Engineer: The target is the Coat F domain-containing protein from Bacillaceae.

Target sequence: MSDETKESLLIETVKTQHAILELLNSSLLETIKHQKSLPKDEQNQDLVHFSEQMRTVVARKPKLKNNYQKLNDQYGLSFND

Starting minibinder: SKEEIIEAIEEAIKKFAPLLRKLIELLFKLGDSGKISKGIMKEIFDVFEELVDVQEDIQDTLAEFLKALKEEEEEEQ

Folding the sequences together gives this model.
Amino acid sequence: MSDETKESLLIETVKTQHAILELLNSSLLETIKHQKSLPKDEQNQDLVHFSEQMRTVVARKPKLKNNYQKLNDQYGLSFND
Amino acid sequence: SKEEIIEAIEEAIKKFAPLLRKLIELLFKLGDSGKISKGIMKEIFDVFEELVDVQEDIQDTLAEFLKALKEEEEEEQ
Repeated sequence: MSDETKESLLIETVKTQHAILELLNSSLLETIKHQKSLPKDEQNQDLVHFSEQMRTVVARKPKLKNNYQKLNDQYGLSFND
Repeated sequence: SKEEIIEAIEEAIKKFAPLLRKLIELLFKLGDSGKISKGIMKEIFDVFEELVDVQEDIQDTLAEFLKALKEEEEEEQ
């Protein structure tokens, strides 16, 4: 197994982990949207507030998104291109 | 060294999996309760924050590794 193959697998793992976090963050937004589409007396306010709090975790980490874009754009995540 | 940076990435990836497992377990526990418990929500928030922090550290370390590789290639040219 070449070093390039190991590095490619590590990078792919990092990309997958980032995608999982983005999917979780998107799911929280959809949860908020769904609740807010309901009549107010049917909304689960604790779920809305919780989902909004969870989304602040990602919002407070703009470096996470910026580092991912930097890895993709500037540092050649494709080692063999 | 390049090997030390790779080992750091591997160690951080090892931290991610158990945190994700714990997050999923807490989400099932929340669903099973039938009501949103503030205690469970705080545990979920803390685990999610740690997941994001671990991922940020991984991506910082990988960026450092790729920068070192690019600098070596430029010196060889």

Analyst: All structures and binding outcomes here are computed predictions, not measurements.

Engineer: In the first step, binder change E10→Y is predicted to impair recognition. True?

Analyst: Not true; it stays about steady. Tyrosine gives up the salt bridge to target K6 and only grazes target L10, suggesting the bridge is dispensable. The starting design remains the parent, our best so far.

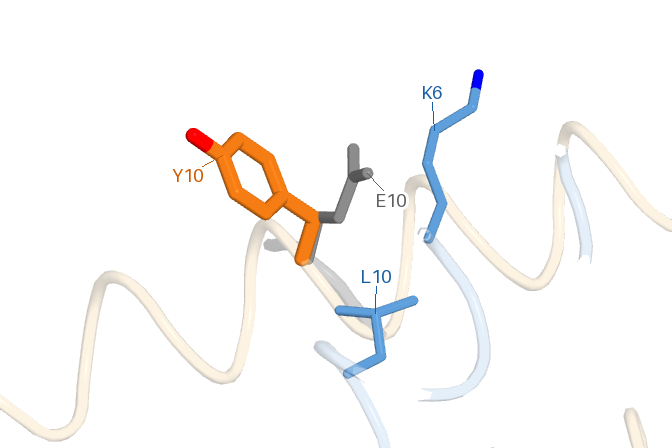
E10→Y beside target K6 and L10, with the old side chain gray, the new one orange and target residues blue. In every panel, a dashed line is a polar contact in that particular model; the text goes by what most predictions agree on, which may be fewer bonds.

Engineer: Which direction does predicted binding move with E10→A and E56→K?

Analyst: Downward, so both are dropped. Alanine loses target K6 and L10, while the new lysine leaves target K63, as does the salt bridge from binder D60. Positive charge may be unwelcome beside the target's lysines.

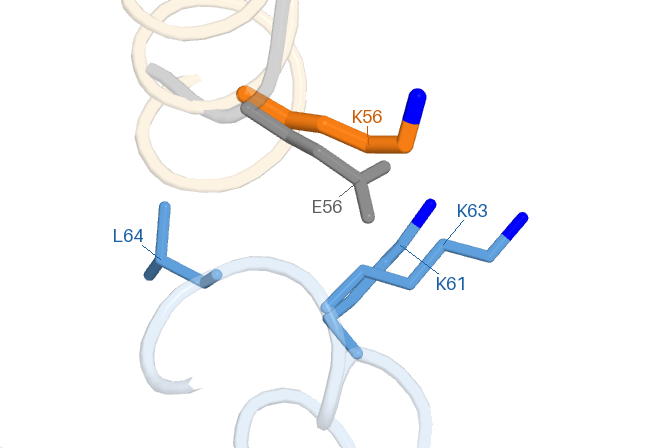
E56→K with target K61, K63 and L64.

Engineer: Would A63→L make a stronger or weaker candidate?

Analyst: Stronger, by prediction, and it becomes the parent. On the second helix, alanine hardly reaches target L71. Leucine meets target N67, K70, L71 and Y75, probably burying more nonpolar surface.

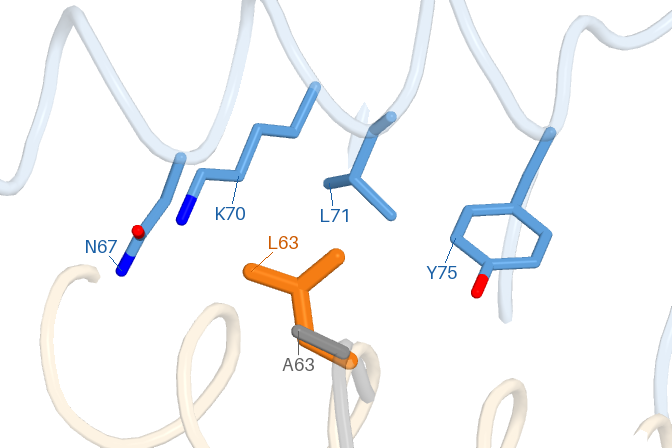
A63→L with target N67, K70, L71 and Y75.

Engineer: Pick the word for predicted binding with I36→F and L66→F: stronger or weaker?

Analyst: Stronger, and both carry forward. In the binder's loop, F36 lies against target D46, L47 and F50, where isoleucine only brushed N44. Binder F66 extends leucine's contact with target Y75 to L71 and L77. Either ring could be helping by covering hydrophobic surface.

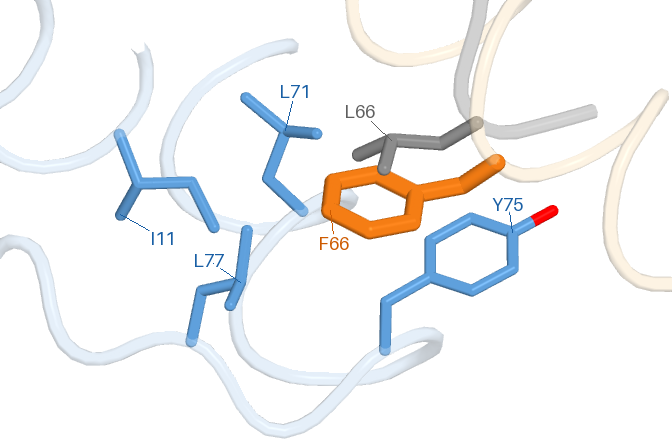
L66→F with target I11, L71, Y75 and L77.

Engineer: Q55→G with E56→I is expected to impair recognition. True?

Analyst: True, so the parent stays. Binder Q55 hydrogen-bonds to target Q17 and the V14 backbone while touching L21 and L64. Glycine surrenders nearly all of that and may loosen the helix. Binder I56 keeps glutamate's neighbors, though not its backbone hydrogen bond, so I suspect the glycine.

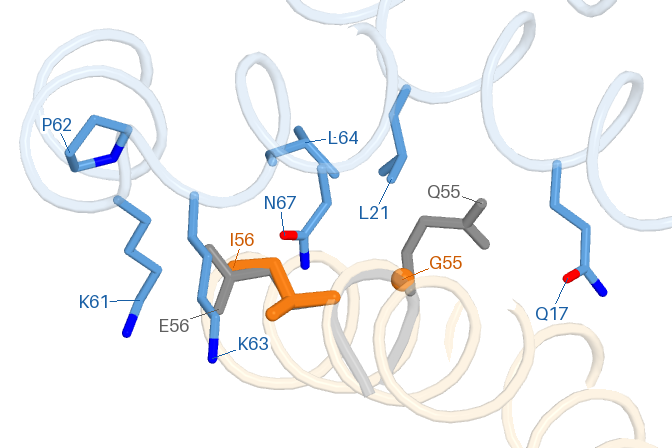
Q55→G and E56→I with target Q17, L21, K61, K63 and L64.

Engineer: Where does predicted binding go with I9→V and F16→G?

Analyst: Sharply downward; neither is kept. Position 9 hardly engages the target either way, but binder F16 covers target Q17 and L21. Removing that ring probably leaves a gap and destabilizes the first helix.

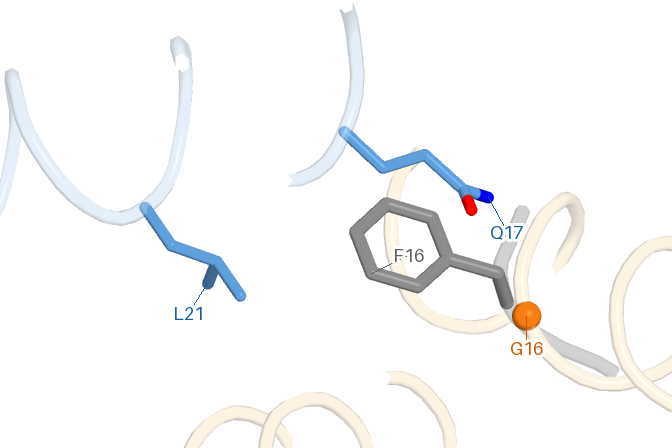
F16→G with target Q17 and L21.

Engineer: Is the I58→S, F65→Y variant a stronger or weaker candidate?

Analyst: Neither; it is predicted to be equivalent, and the parent stands. Serine still touches target V14, and tyrosine's hydroxyl adds a hydrogen bond to target E7. Binder Q55 and Q59 lose hydrogen bonds, perhaps offsetting it.

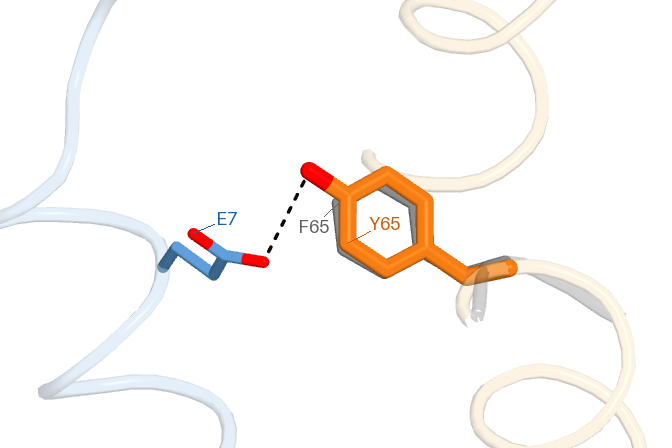
F65→Y with target E7.

Engineer: Stronger or weaker in the model with I44→L, E56→D, L62→M and L63→F?

Analyst: Much weaker, so all are discarded. Binder L44 loses target M54, the shorter D56 withdraws from target K61, K63 and L64, and F63 loses target N67. Methionine adds target I11. Poorer fit is plausible, but no single change can be blamed.

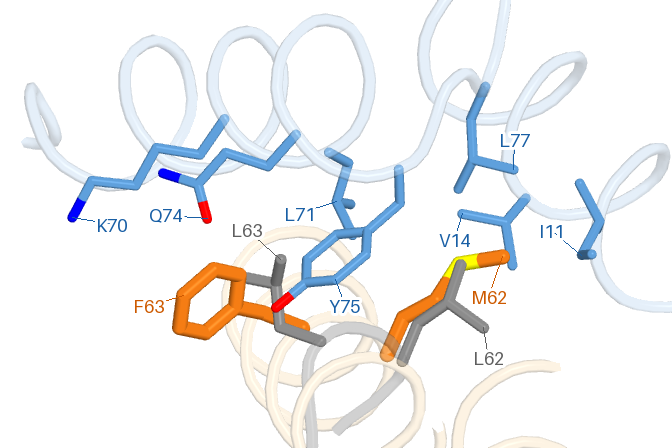
L62→M and L63→F with target I11, V14, K70, L71 and Y75.

Engineer: F36→Y, F45→H, F48→M and D60→Q should impair predicted recognition. True?

Analyst: True, severely, and the parent holds. Tyrosine retains the loop's contacts, but histidine trades target F50, Q53 and M54 for V57, and methionine loses target V58. Neutral glutamine forfeits the salt bridge to target K63. Thinner hydrophobic coverage and lost charge pairing could both matter.

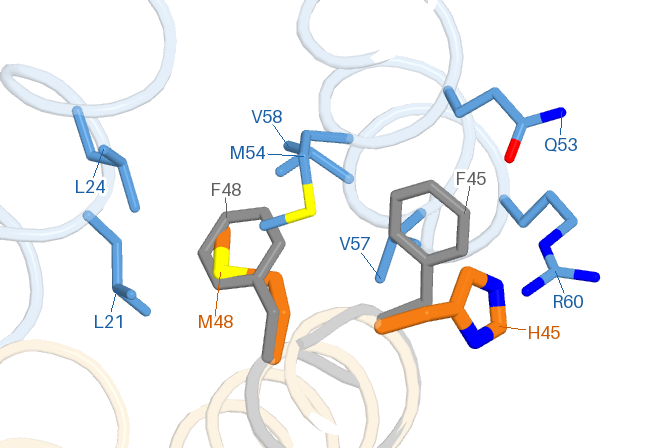
F45→H and F48→M with target L24, Q53, M54, V57 and V58.

Engineer: Which way does computed binding move with E3→K and E56→I?

Analyst: Nowhere much, so the parent stays. Position 3 has no lasting target contact, and isoleucine still rests against target K61, K63 and L64. That tolerance further implicates Q55→G in the earlier decline.

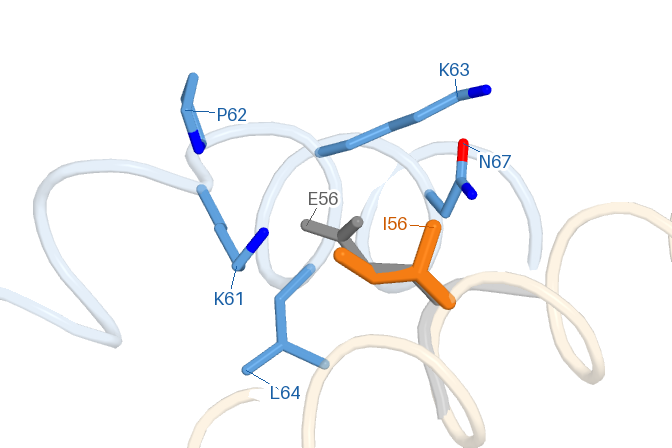
E56→I with target K61, K63 and L64.

Engineer: Does E49→D give a stronger or weaker candidate?

Analyst: It looks equivalent in the prediction and isn't adopted. The shorter acid loses target V57 but keeps the salt bridge to target K61, which may be enough.

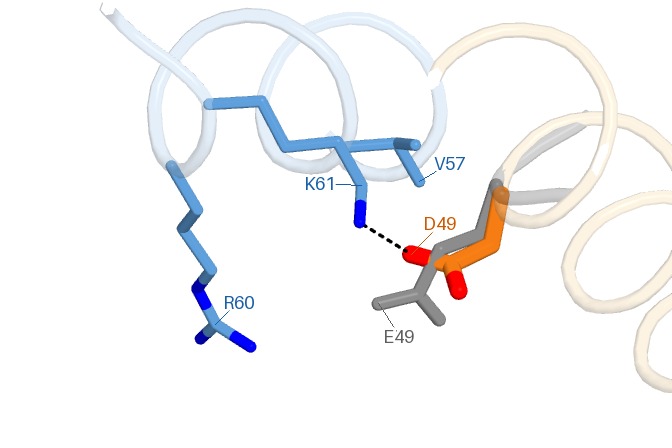
E49→D with target V57, R60 and K61.

Engineer: Choose for L23→M, F48→K, E56→R and K67→L: predicted stronger or weaker?

Analyst: Far weaker, and rejected. The variant cannot be placed reliably, so its contacts are unknown. In the parent, binder L23 and K67 are marginal, whereas F48 sits among target L24, M54, V57 and V58. Burying lysine there would likely be costly, and arginine may repel the target's lysines.

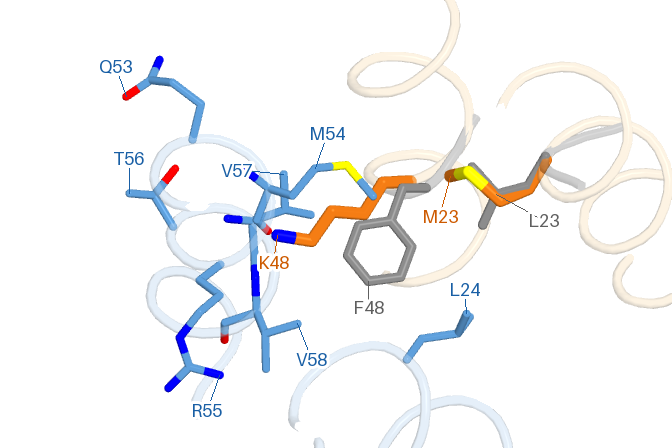
F48→K and L23→M, overlaid on the parent's pose, with target L24, M54, V57 and V58.

Engineer: E10→F, I13→L, E56→Y and Q59→R would impair modelled recognition. True?

Analyst: Not true; it holds about level, and the parent remains. Binder F10 loses the bridge to target K6, while L13 spreads from target T13 onto L10 and V14. Tyrosine shifts toward target H18, and arginine reaches target F79 and the P62 backbone. Contacts with target F50 fall away, so gains and losses may cancel.

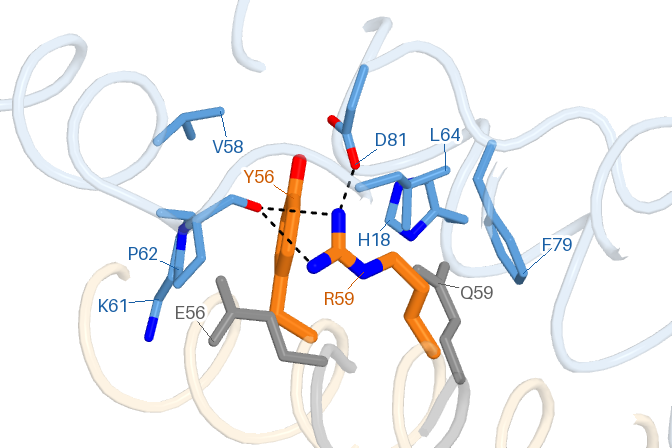
E56→Y and Q59→R with target H18, K61, P62, L64 and F79.

Engineer: Which direction is predicted for K70→E?

Analyst: Essentially flat, so it isn't kept. Glutamate touches target Y75 where lysine had no stable partner, but this contact near the helix's end apparently adds little.

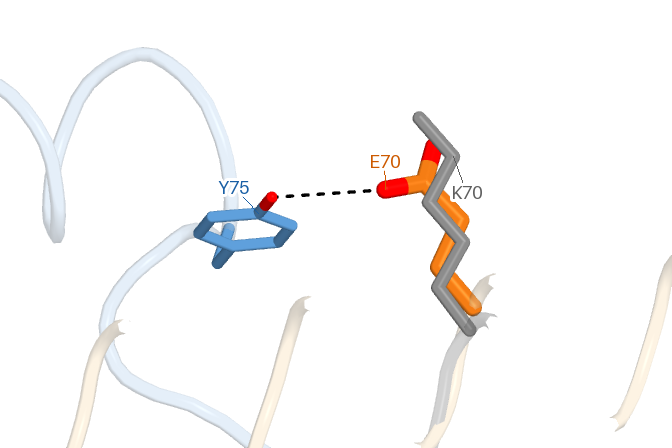
K70→E with target Y75.

Engineer: Would I58→V be a stronger or weaker candidate?

Analyst: Neither, by prediction; the parent is unchanged. Valine still meets target V14, and binder I13 picks up target L10 and V14, perhaps compensating for the smaller side chain.

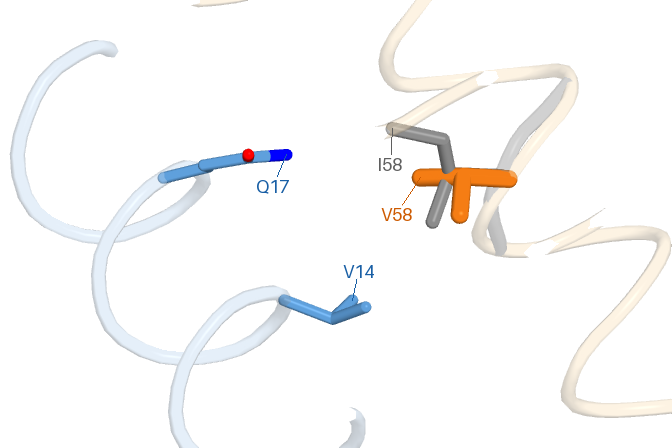
I58→V with target V14 and Q17.

Engineer: Which word fits predicted binding with L27→M, E56→I, Q59→A and F65→Y: stronger or weaker?

Analyst: Stronger, making this the parent. Methionine eases off target F50, isoleucine keeps its neighbors, and tyrosine hydrogen-bonds to target E7. Alanine gives up hydrogen bonds to target H18 and the L64 backbone but sits against N67 and Y68, and binder Q55 now bonds to target Y68. The small residue may allow a closer fit, though the credit belongs to the set.

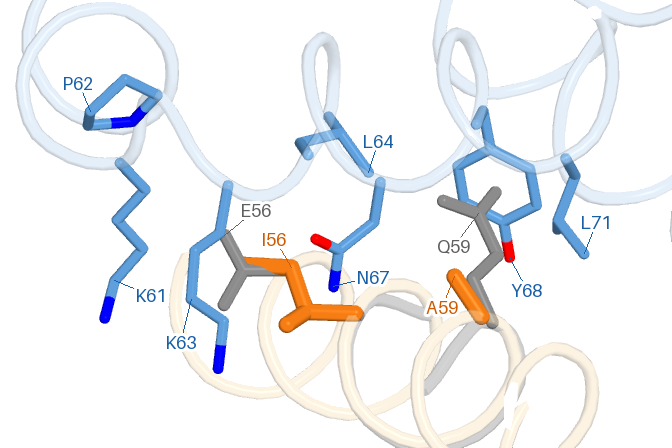
E56→I and Q59→A with target K61, K63, L64, N67 and Y68.

Engineer: G31→L with E49→D is predicted to impair recognition. True?

Analyst: Not true; it stays about steady, and neither is retained. Leucine adds only a glancing contact with target L47. Aspartate loses target V57 and R60 but preserves the bridge to K61, which again seems sufficient.

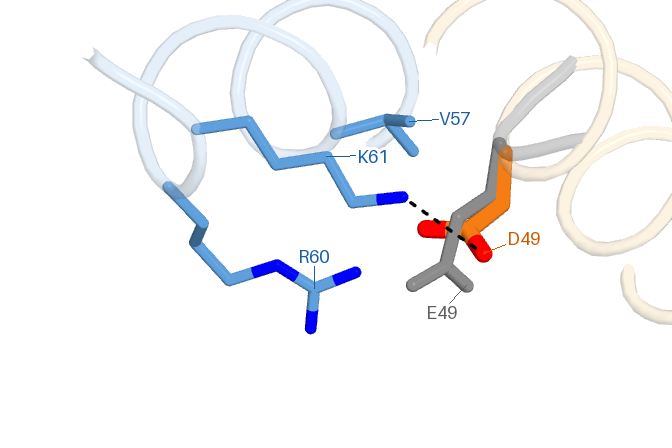
E49→D with target V57, R60 and K61.

Engineer: Which way does expected binding move with A59→R and F66→L?

Analyst: Downward, so the parent stands. Arginine bonds to the backbone of target K63, but binder Q55 loses its hydrogen bonds to target Y68. Leucine keeps target Y75 while losing I11 and L77. Arginine was tolerated in an earlier combination, so its effect may depend on context, or the missing ring may be responsible.

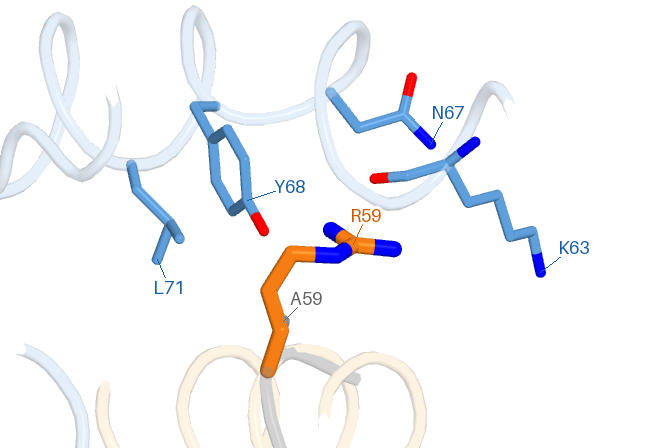
A59→R with target K63, N67, Y68 and L71.

Engineer: Which design is best overall?

Analyst: The one carrying L27→M, I36→F, E56→I, Q59→A, A63→L, F65→Y and L66→F. It is predicted to bind far better than the start, with a confidently modelled interface.

Final sequence: SKEEIIEAIEEAIKKFAPLLRKLIELMFKLGDSGKFSKGIMKEIFDVFEELVDVQIDIADTLLEYFKALKEEEEEEQ

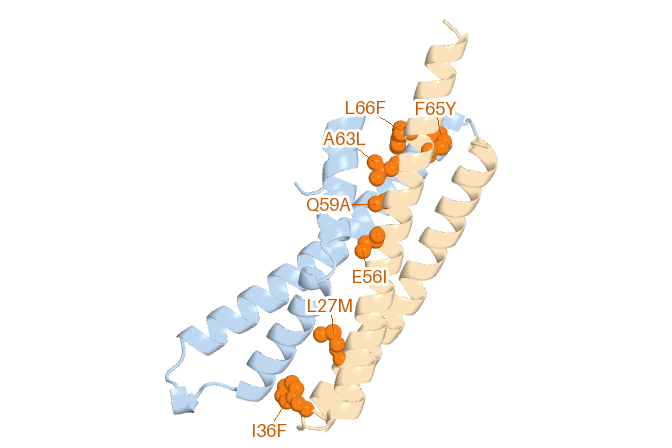
The final complex, with the target pale blue, the binder pale orange and side chains that differ from the start as orange spheres.

Engineer: What does this target want from a binder?

Analyst: The predictions favor broad hydrophobic coverage. Binder F16 covers target I20 and L21, F36 and F45 meet target F50, and F48 fills the patch around target L24, M54, V57 and V58. Binder L63 and F66 cover the region around target Y75, with leucine at 63 the only gain traced to a single change.

Among polar contacts, they favor glutamine at binder 55 for hydrogen bonds to target Q17 and Y68, and acids at 49, 53 and 60 facing target K61 and K63. Isoleucine at 56, alanine at 59 and tyrosine at 65 do well together, while positions 10, 58 and 70 tolerate some variety.

They argue against glycine at binder 16 or 55, replacing the rings at 45, 48 or 66, and positive charge at 48 or 56, though each warning comes from changes made in combination.